# Editing a nanobody against a TrmB domain protein

The surface covered by this nanobody consisted of an extended loop near the target's N-terminus, parts of neighbouring helices, and short loop segments farther along the chain. It offered exposed backbone, acidic side chains and a hydrophobic patch. The target was a transcription regulator TrmB N-terminal domain-containing protein from Collinsella.

Target sequence: MALPLMKSDIGLTDDQQRVYDLLNAVRPMAVGEILKEVDFSRSKLTKILQQLVSLGVVETSGVARGTKYRRLA

Starting nanobody: QVQLVESGGGLVQAGASLRLSCAASGSLSTVRILVEGWYRQAPGKQRELVAAITVGDGSINYADSVKGRFTISRDRAKNMVYLQMNSLKPEDTAVYYCNFRFERRGRIFLSWGQGTQVTVSS

In silico complex, binder last:
């Protein structure tokens, strides 16, 4: 018999949750601003932010050199 | 766990209407639902938001490409979320997924359905 695929809920990782909690729901935040609140490299933080955008829980705004991130809901 | 099952997809001609349904079940009483929504993914494209309801204030967000044609709604008593799709275009062809975002013990979770195919022929 085929094992059922566990369609478990997908939880944010600990790092994703940390970044999600730091983001403002109203005012978009620049990467440099977020970086002050975590002990991540800039490349790790950018990767986490892109993951959160891909998951639909964070949105981007701003011009090409000044991408900012806002937590949805 | 929160389980989502979509239904109502199919093959239709341009200009037709379809209504998608999402039945939610499982451990609904142990979570706080934050957002209920529909996403879609066409072949070779990234998954995109179609419509979402923020449960707390009832606000609704639509993708620009569907605004005025699609309507999201919910039936709280039946734990159902619907997507009424009018004036369908070939560009609406995609697999449509129901998605819930919820909180459990302070942590954010996402639950996805398996999807329902919508194909719009010209």
């Amino acid at each position: 018999m085929a094992l059922p695929l566990m369609k478990s809920d997908i939880g944010l990782t600990d790092d994703q949750q940390r970044v999600y909690d730091l983001l403002n729901a109203v005012r978009p935040m620049a990467v440099g601003e977020i970086l002050k609140e975590v002990d991540f490299s800039r490349s790790k933080l950018t990767k986490i932010l892109q993951q959160l955008v891909s998951l639909g829980v964070v949105e981007t705004s701003g011009v090409a050199r000044g991408t900012k991130y806002r937590r949805l809901a | 766990q929160v389980q989502l099952v979509e239904s109502g997809g199919g093959l239709v001609q341009a200009g037709a209407s379809l209504r998608l349904s999402c039945a939610a079940s499982g451990s609904l009483s142990t979570v706080r639902i934050l957002v209920e929504g529909w996403y879609r993914q066409a072949p070779g494209k990234q998954r995109e938001l179609v419509a979402a309801i923020t449960v707390g204030d009832g606000s609704i967000n639509y993708a620009d490409s569907v605004k005025g044609r699609f309507t999201i709604s919910r039936d709280r008593a039946k734990n159902m979320v619907y997507l009424q799709m009018n004036s369908l275009k070939p560009e609406d062809t995609a697999v449509y997924y129901c998605n819930f975002r919820f909180e459990r013990r302070g942590r954010i979770f996402l639950s996805w359905g398996q999807g329902t195919q919508v194909t719009v022929s010209s």

All structures and changes in binding came from computation, not experiment. Residues are numbered sequentially along each chain, not by an antibody scheme. Each candidate was made from the best design so far, called the parent, and compared with it.

At the start, the binder's third complementarity-determining region (CDR3) supplied most of the interface. Its Ile108 and Leu110 formed backbone-to-backbone hydrogen bonds with target Leu12 and Ile10, as neighbouring strands do in a sheet. Binder Arg107 made a salt bridge with target Asp14, while binder Arg101 lay against target Val57 and Leu72.

## S59T

The S59T variant seemed, in the prediction, to bind about as strongly as the parent. Neither serine nor threonine at this CDR2 position kept up any contact with the target, and the edit was not kept.

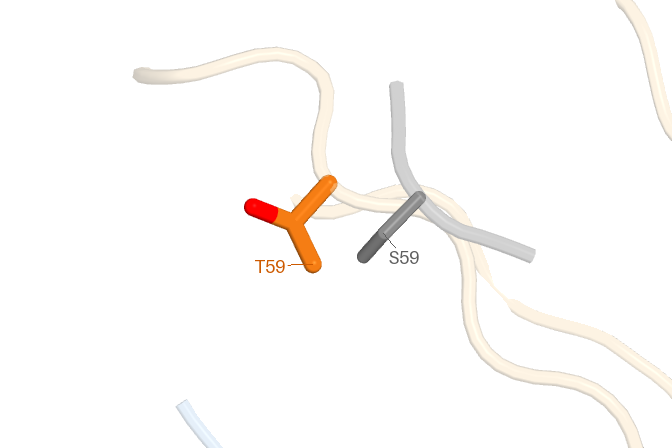
Binder edit S59T, with the old side chain gray and the new one orange; target residues, blue in other close-ups, are too distant to appear. The close-ups each come from a single predicted structure, whose polar contacts are dashed; some don't hold up in repeat predictions, and the text doesn't count them.

## L110F

For the L110F variant, predicted affinity fell. In the parent's CDR3, Leu110 rested against target Leu55 while its backbone bonded to target Ile10. With phenylalanine, the binder could not be placed reliably, perhaps because the ring was too bulky so close to the paired backbones. Leucine stayed.

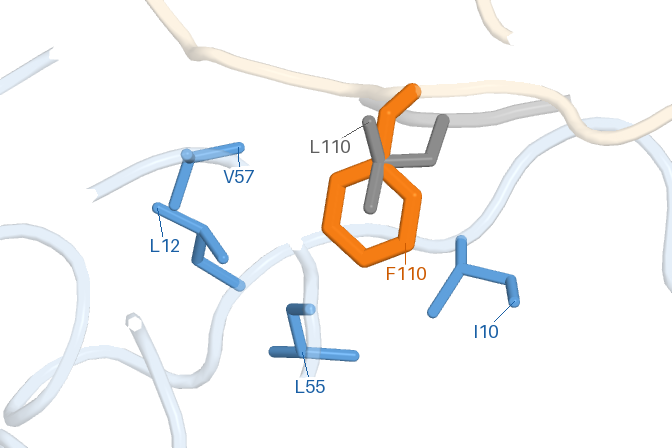
Binder edit L110F beside target Ile10, Leu12, Leu55 and Val57.

## I108N

Per the model, I108N probably impaired recognition of the target. The CDR3 isoleucine had nestled against target Leu12 and Tyr20, and the variant had no dependable binding geometry. A polar amide was likely a poor partner for those side chains. The edit was dropped.

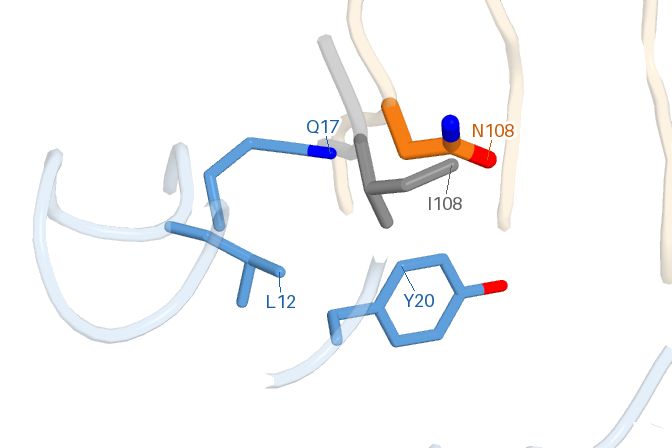
The I108N variant laid onto the parent's pose, with target Leu12, Gln17 and Tyr20.

## R107Y and L110F

The candidate with R107Y and L110F appeared in the model to bind less strongly than the parent, and was discarded. Its position on the target was uncertain. Tyrosine could not reproduce the arginine's salt bridge to target Asp14, but L110F had been unfavorable alone, so the effect of R107Y was unclear.

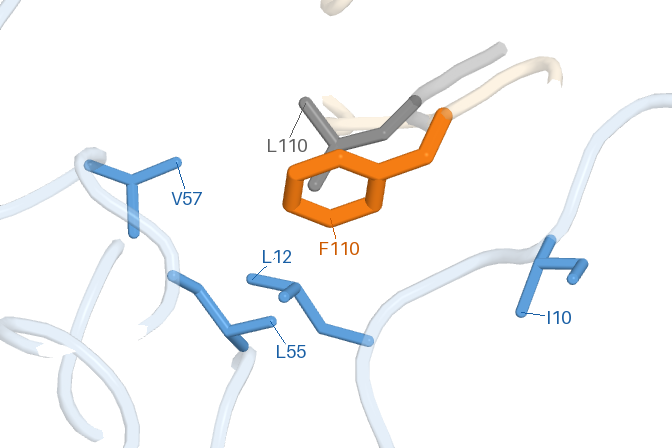
The L110F edit of this pair, with target Ile10, Leu12, Leu55 and Val57.

## G56E and F109Y

With G56E and F109Y together, computed affinity rose. Binder position 56, in CDR2, had no lasting target contact before or after. In CDR3, Tyr109 covered target Asp9, Ile10 and Gly11 just as phenylalanine had, and binder Arg101 gained a hydrogen bond to the backbone of target Ala73. The contacts did not reveal which edit mattered. Both were carried forward.

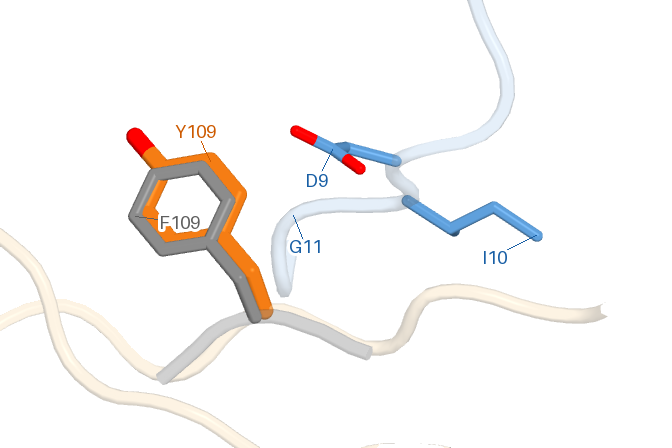
Binder edit F109Y beside target Asp9, Ile10 and Gly11.

## R101S and R107F

According to the model, R101S with R107F probably impaired recognition severely. Binder Arg101 had bonded to the backbone of target Leu72 and Ala73, and binder Arg107 had engaged target Leu12 and Asp14. With both CDR3 arginines replaced, no convincing arrangement emerged. Either loss could have contributed, and the parent stood.

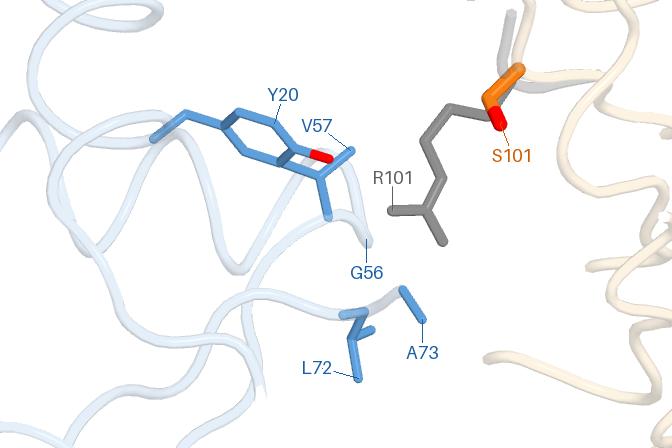
Binder edit R101S, with the variant laid onto the parent's pose, near target Tyr20, Val57, Leu72 and Ala73.

## R107N and Y109F

The variant carrying R107N and Y109F was predicted to bind far less strongly than the parent, and was rejected. Its placement was unreliable. Y109F merely restored the starting residue, which made the lost salt bridge from binder Arg107 to target Asp14 the likelier cause, although the edits were not separated.

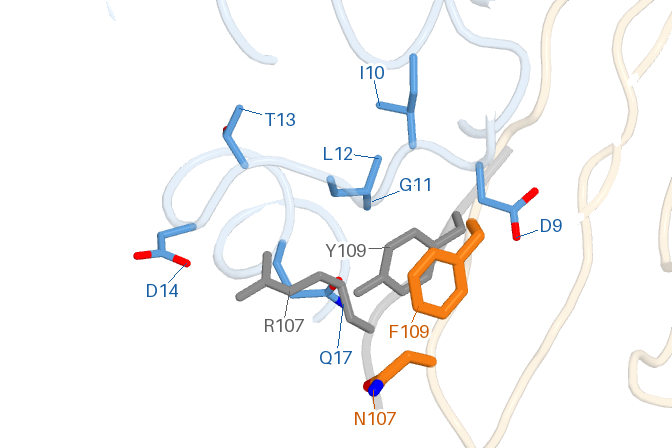
Binder edits Y109F and R107N along target Asp9 through Asp14, with Gln17.

## L110V

For the L110V variant, modelled affinity dropped. Valine preserved the backbone bond to target Ile10 but, being shorter, lost leucine's contacts with target Leu55 and Val57. Binder Arg101 also lost its bond to target Ala73. New contacts from binder Gln1 and Ser111 to target Asp9 apparently did not compensate, and the parent was retained.

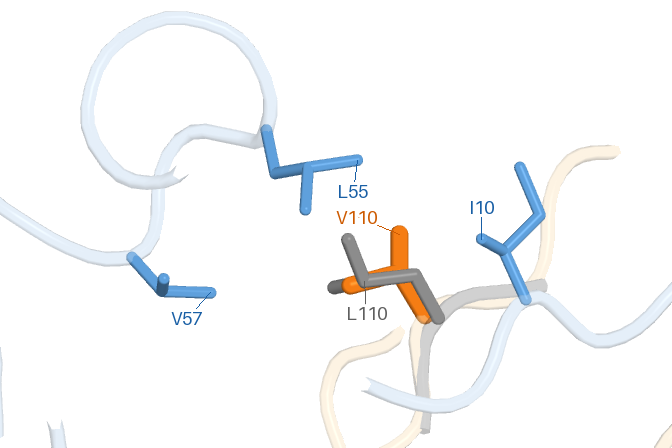
Binder edit L110V with target Ile10, Leu55 and Val57.

## R101I

Per the model, R101I probably enhanced recognition. This CDR3 position gave up its hydrogen bonds to target Leu72 and Ala73, and isoleucine settled against target Gly56 and Val57. Binder Leu34 now touched target Ala73, and binder Arg107 touched target Gln17. A compact hydrophobic side chain plausibly suited this largely nonpolar patch better than a long, charged one. This candidate became the parent.

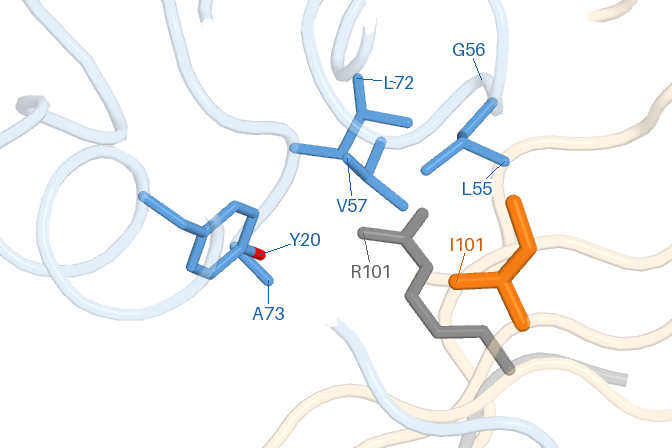
Binder edit R101I among target Tyr20, Leu55, Gly56, Val57, Leu72 and Ala73.

## L110V in the Ile101 parent

This time, the L110V variant seemed in the prediction to bind far more strongly than the parent, and it was adopted. Valine kept the backbone bond to target Ile10 and reached target Leu55 and Val57, where leucine had reached only Leu55. Binder Val35 met target Ala73, and framework residues Tyr39 and Arg47 bonded to the backbone of target Gly56 and Ser54, respectively.

Only R101I distinguished this candidate from the earlier L110V variant. Shortening both side chains may have let the nanobody's body settle closer to the target. An edit's value can reverse when another interface residue changes.

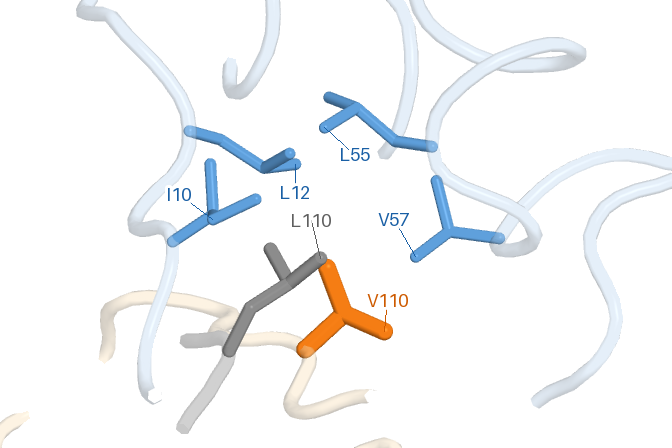
Binder edit L110V with target Ile10, Leu12, Leu55 and Val57.

## V35R

For the V35R variant, expected affinity fell. The CDR1 valine had touched target Ala73, whereas arginine lay against target Leu72 and bonded to the backbone of target Gly56. Binder Tyr39 lost its own bond to that glycine, and binder Ile108 and Val110 lost packing against target Gln17 and Leu55. These losses may have outweighed the gains, and the candidate was set aside.

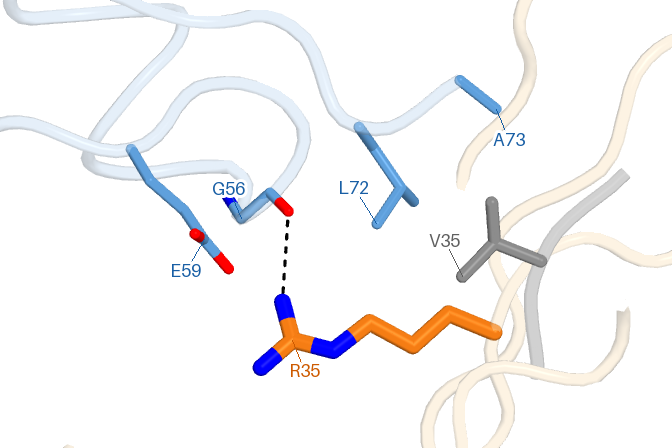
Binder edit V35R near target Gly56, Glu59, Leu72 and Ala73.

## D57E

The model suggested that D57E probably left recognition intact. The edit conserved the charge at a CDR2 position where neither residue steadily engaged the target. It was not carried forward.

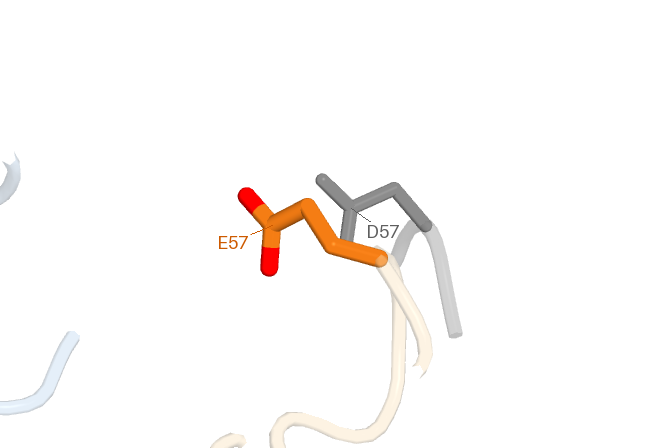
Binder edit D57E, with no target residue near enough to draw.

## F102R

The F102R variant appeared, as modelled, to bind less strongly than the parent. Arginine retained this CDR3 position's contact with target Asp9 and added a salt bridge to it, while binder Ile108 lost packing against target Gln17. Pairing charges means partly stripping them of water, and this bridge may not have repaid that cost or the loss of the ring. Phenylalanine stayed.

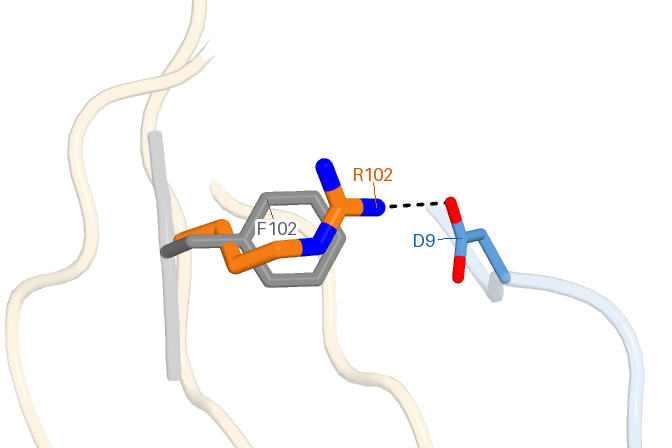
Binder edit F102R beside target Asp9.

## R107F

For the R107F variant, predicted affinity fell sharply. The arginine's salt bridge to target Asp14 and hydrogen bond to the backbone of target Leu12 disappeared. The binder took a different pose, with Phe107 against target Pro28, Met29 and Ala30. This single edit suggested that Arg107 helped hold CDR3 in register, consistent with the paired edits that had removed it. The parent was unchanged.

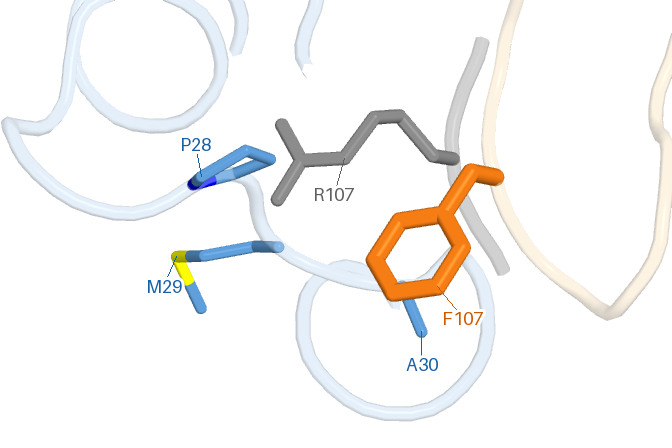
Binder edit R107F, with the parent laid onto the new pose, beside target Pro28, Met29 and Ala30.

## Y109R

Per the model, Y109R probably made little difference to recognition. Like tyrosine, arginine at this CDR3 position lay over target Ile10 and Gly11. It added a salt bridge to target Asp9 and a hydrogen bond to that residue's backbone, without evident benefit. Tyrosine was retained.

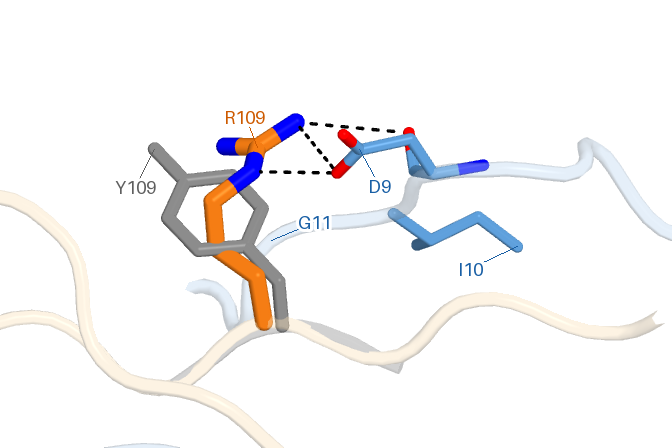
Binder edit Y109R with target Asp9, Ile10 and Gly11.

## I101F

The I101F variant was computed to bind less strongly than the parent. Phenylalanine kept isoleucine's contacts with target Val57 and Leu72 and extended to Ala73. However, binder Leu34 and Val35 lost touch with that alanine, and binder Ile108 lost packing against target Gln17. The larger ring may have held CDR1 away from the surface. Isoleucine remained.

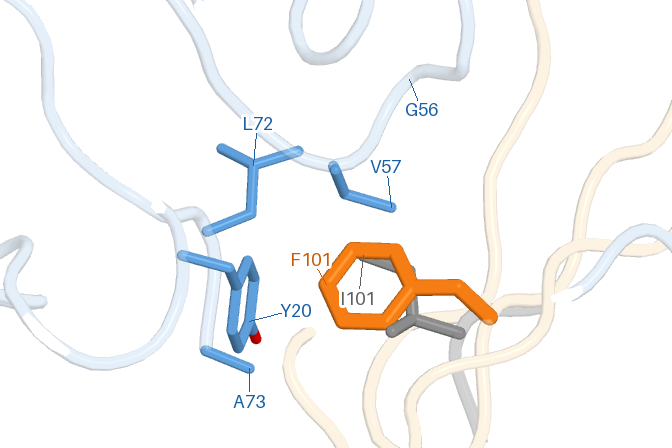
Binder edit I101F among target Tyr20, Gly56, Val57, Leu72 and Ala73.

## S111N

For the S111N variant, modelled affinity declined, and the edit was dropped. The CDR3 serine had only grazed target Asp9, whereas asparagine formed a hydrogen bond to it, and binder Val110 gained packing against target Ile10. These contacts did not explain the decline.

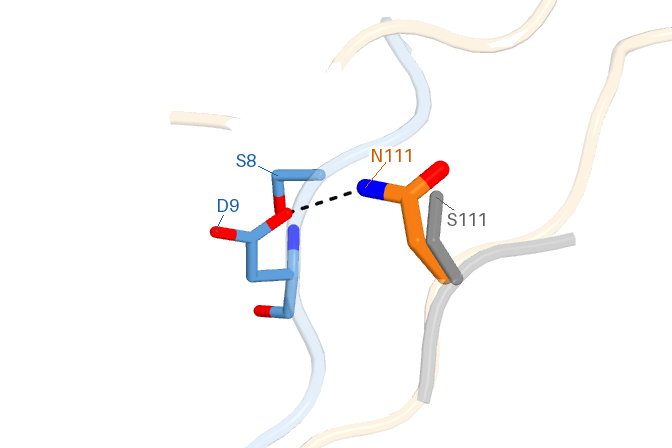
Binder edit S111N beside target Ser8 and Asp9.

## V35R and T54D

According to the model, V35R with T54D probably enhanced recognition, and both were kept. In CDR1, position 35 exchanged contact with target Ala73 for Leu72. In CDR2, Thr54 had brushed target Leu72, while Asp54 made no persistent contact. Binder Ile101 and Ser111 gained packing against target Ala73 and Asp9, and binder Tyr39 and Trp112 lost contacts with target Gly56.

V35R alone had been unfavorable in this same parent, so T54D made the difference when arginine was present. The aspartate may have balanced or repositioned the arginine's charge, but T54D was never tried alone.

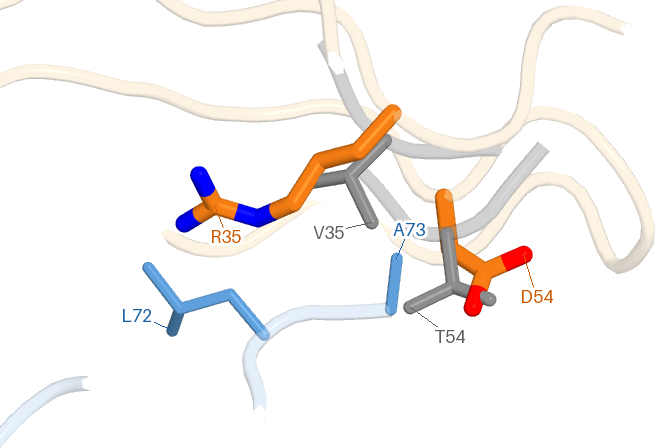
Binder edits V35R and T54D near target Leu72 and Ala73.

## The resulting design

The last candidate was the best overall, carrying V35R, T54D, G56E, R101I, F109Y and L110V. It was predicted to bind far better than the starting nanobody, with a confidently modelled interface.

Final nanobody: QVQLVESGGGLVQAGASLRLSCAASGSLSTVRILREGWYRQAPGKQRELVAAIDVEDGSINYADSVKGRFTISRDRAKNMVYLQMNSLKPEDTAVYYCNFIFERRGRIYVSWGQGTQVTVSS

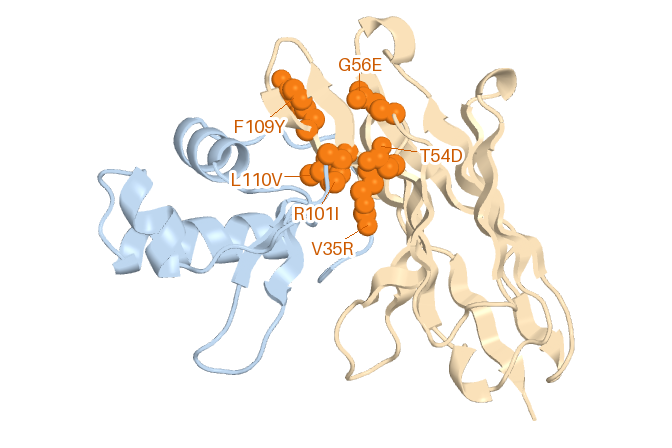
The whole final complex, with the target pale blue, the binder pale orange and side chains that differ from the start as orange spheres.

## What this target wants from a binder

The predictions favored a CDR3 whose backbone paired with target Ile10 and Leu12. Along that stretch, they favored arginine at binder position 107 to meet target Asp14, and hydrophobic isoleucine at 108 against target Leu12 and Tyr20. Position 109 was more tolerant, accepting tyrosine or arginine over target Ile10 and Gly11, while phenylalanine was preferred to arginine at 102.

Against target Leu55, Val57 and Leu72, the favored side chains were compact, branched and hydrophobic: isoleucine at binder position 101 and, only once that was present, valine at 110. At the edge of this patch, binder Arg35 was favored only alongside Asp54.

The predictions argued against replacing binder Arg107, putting a polar amide at 108, or placing a bulky ring at 101 or 110. They gave no reward for edits at 102, 109 or 111 that added a salt bridge or hydrogen bond to target Asp9, or for conservative CDR2 edits away from the interface.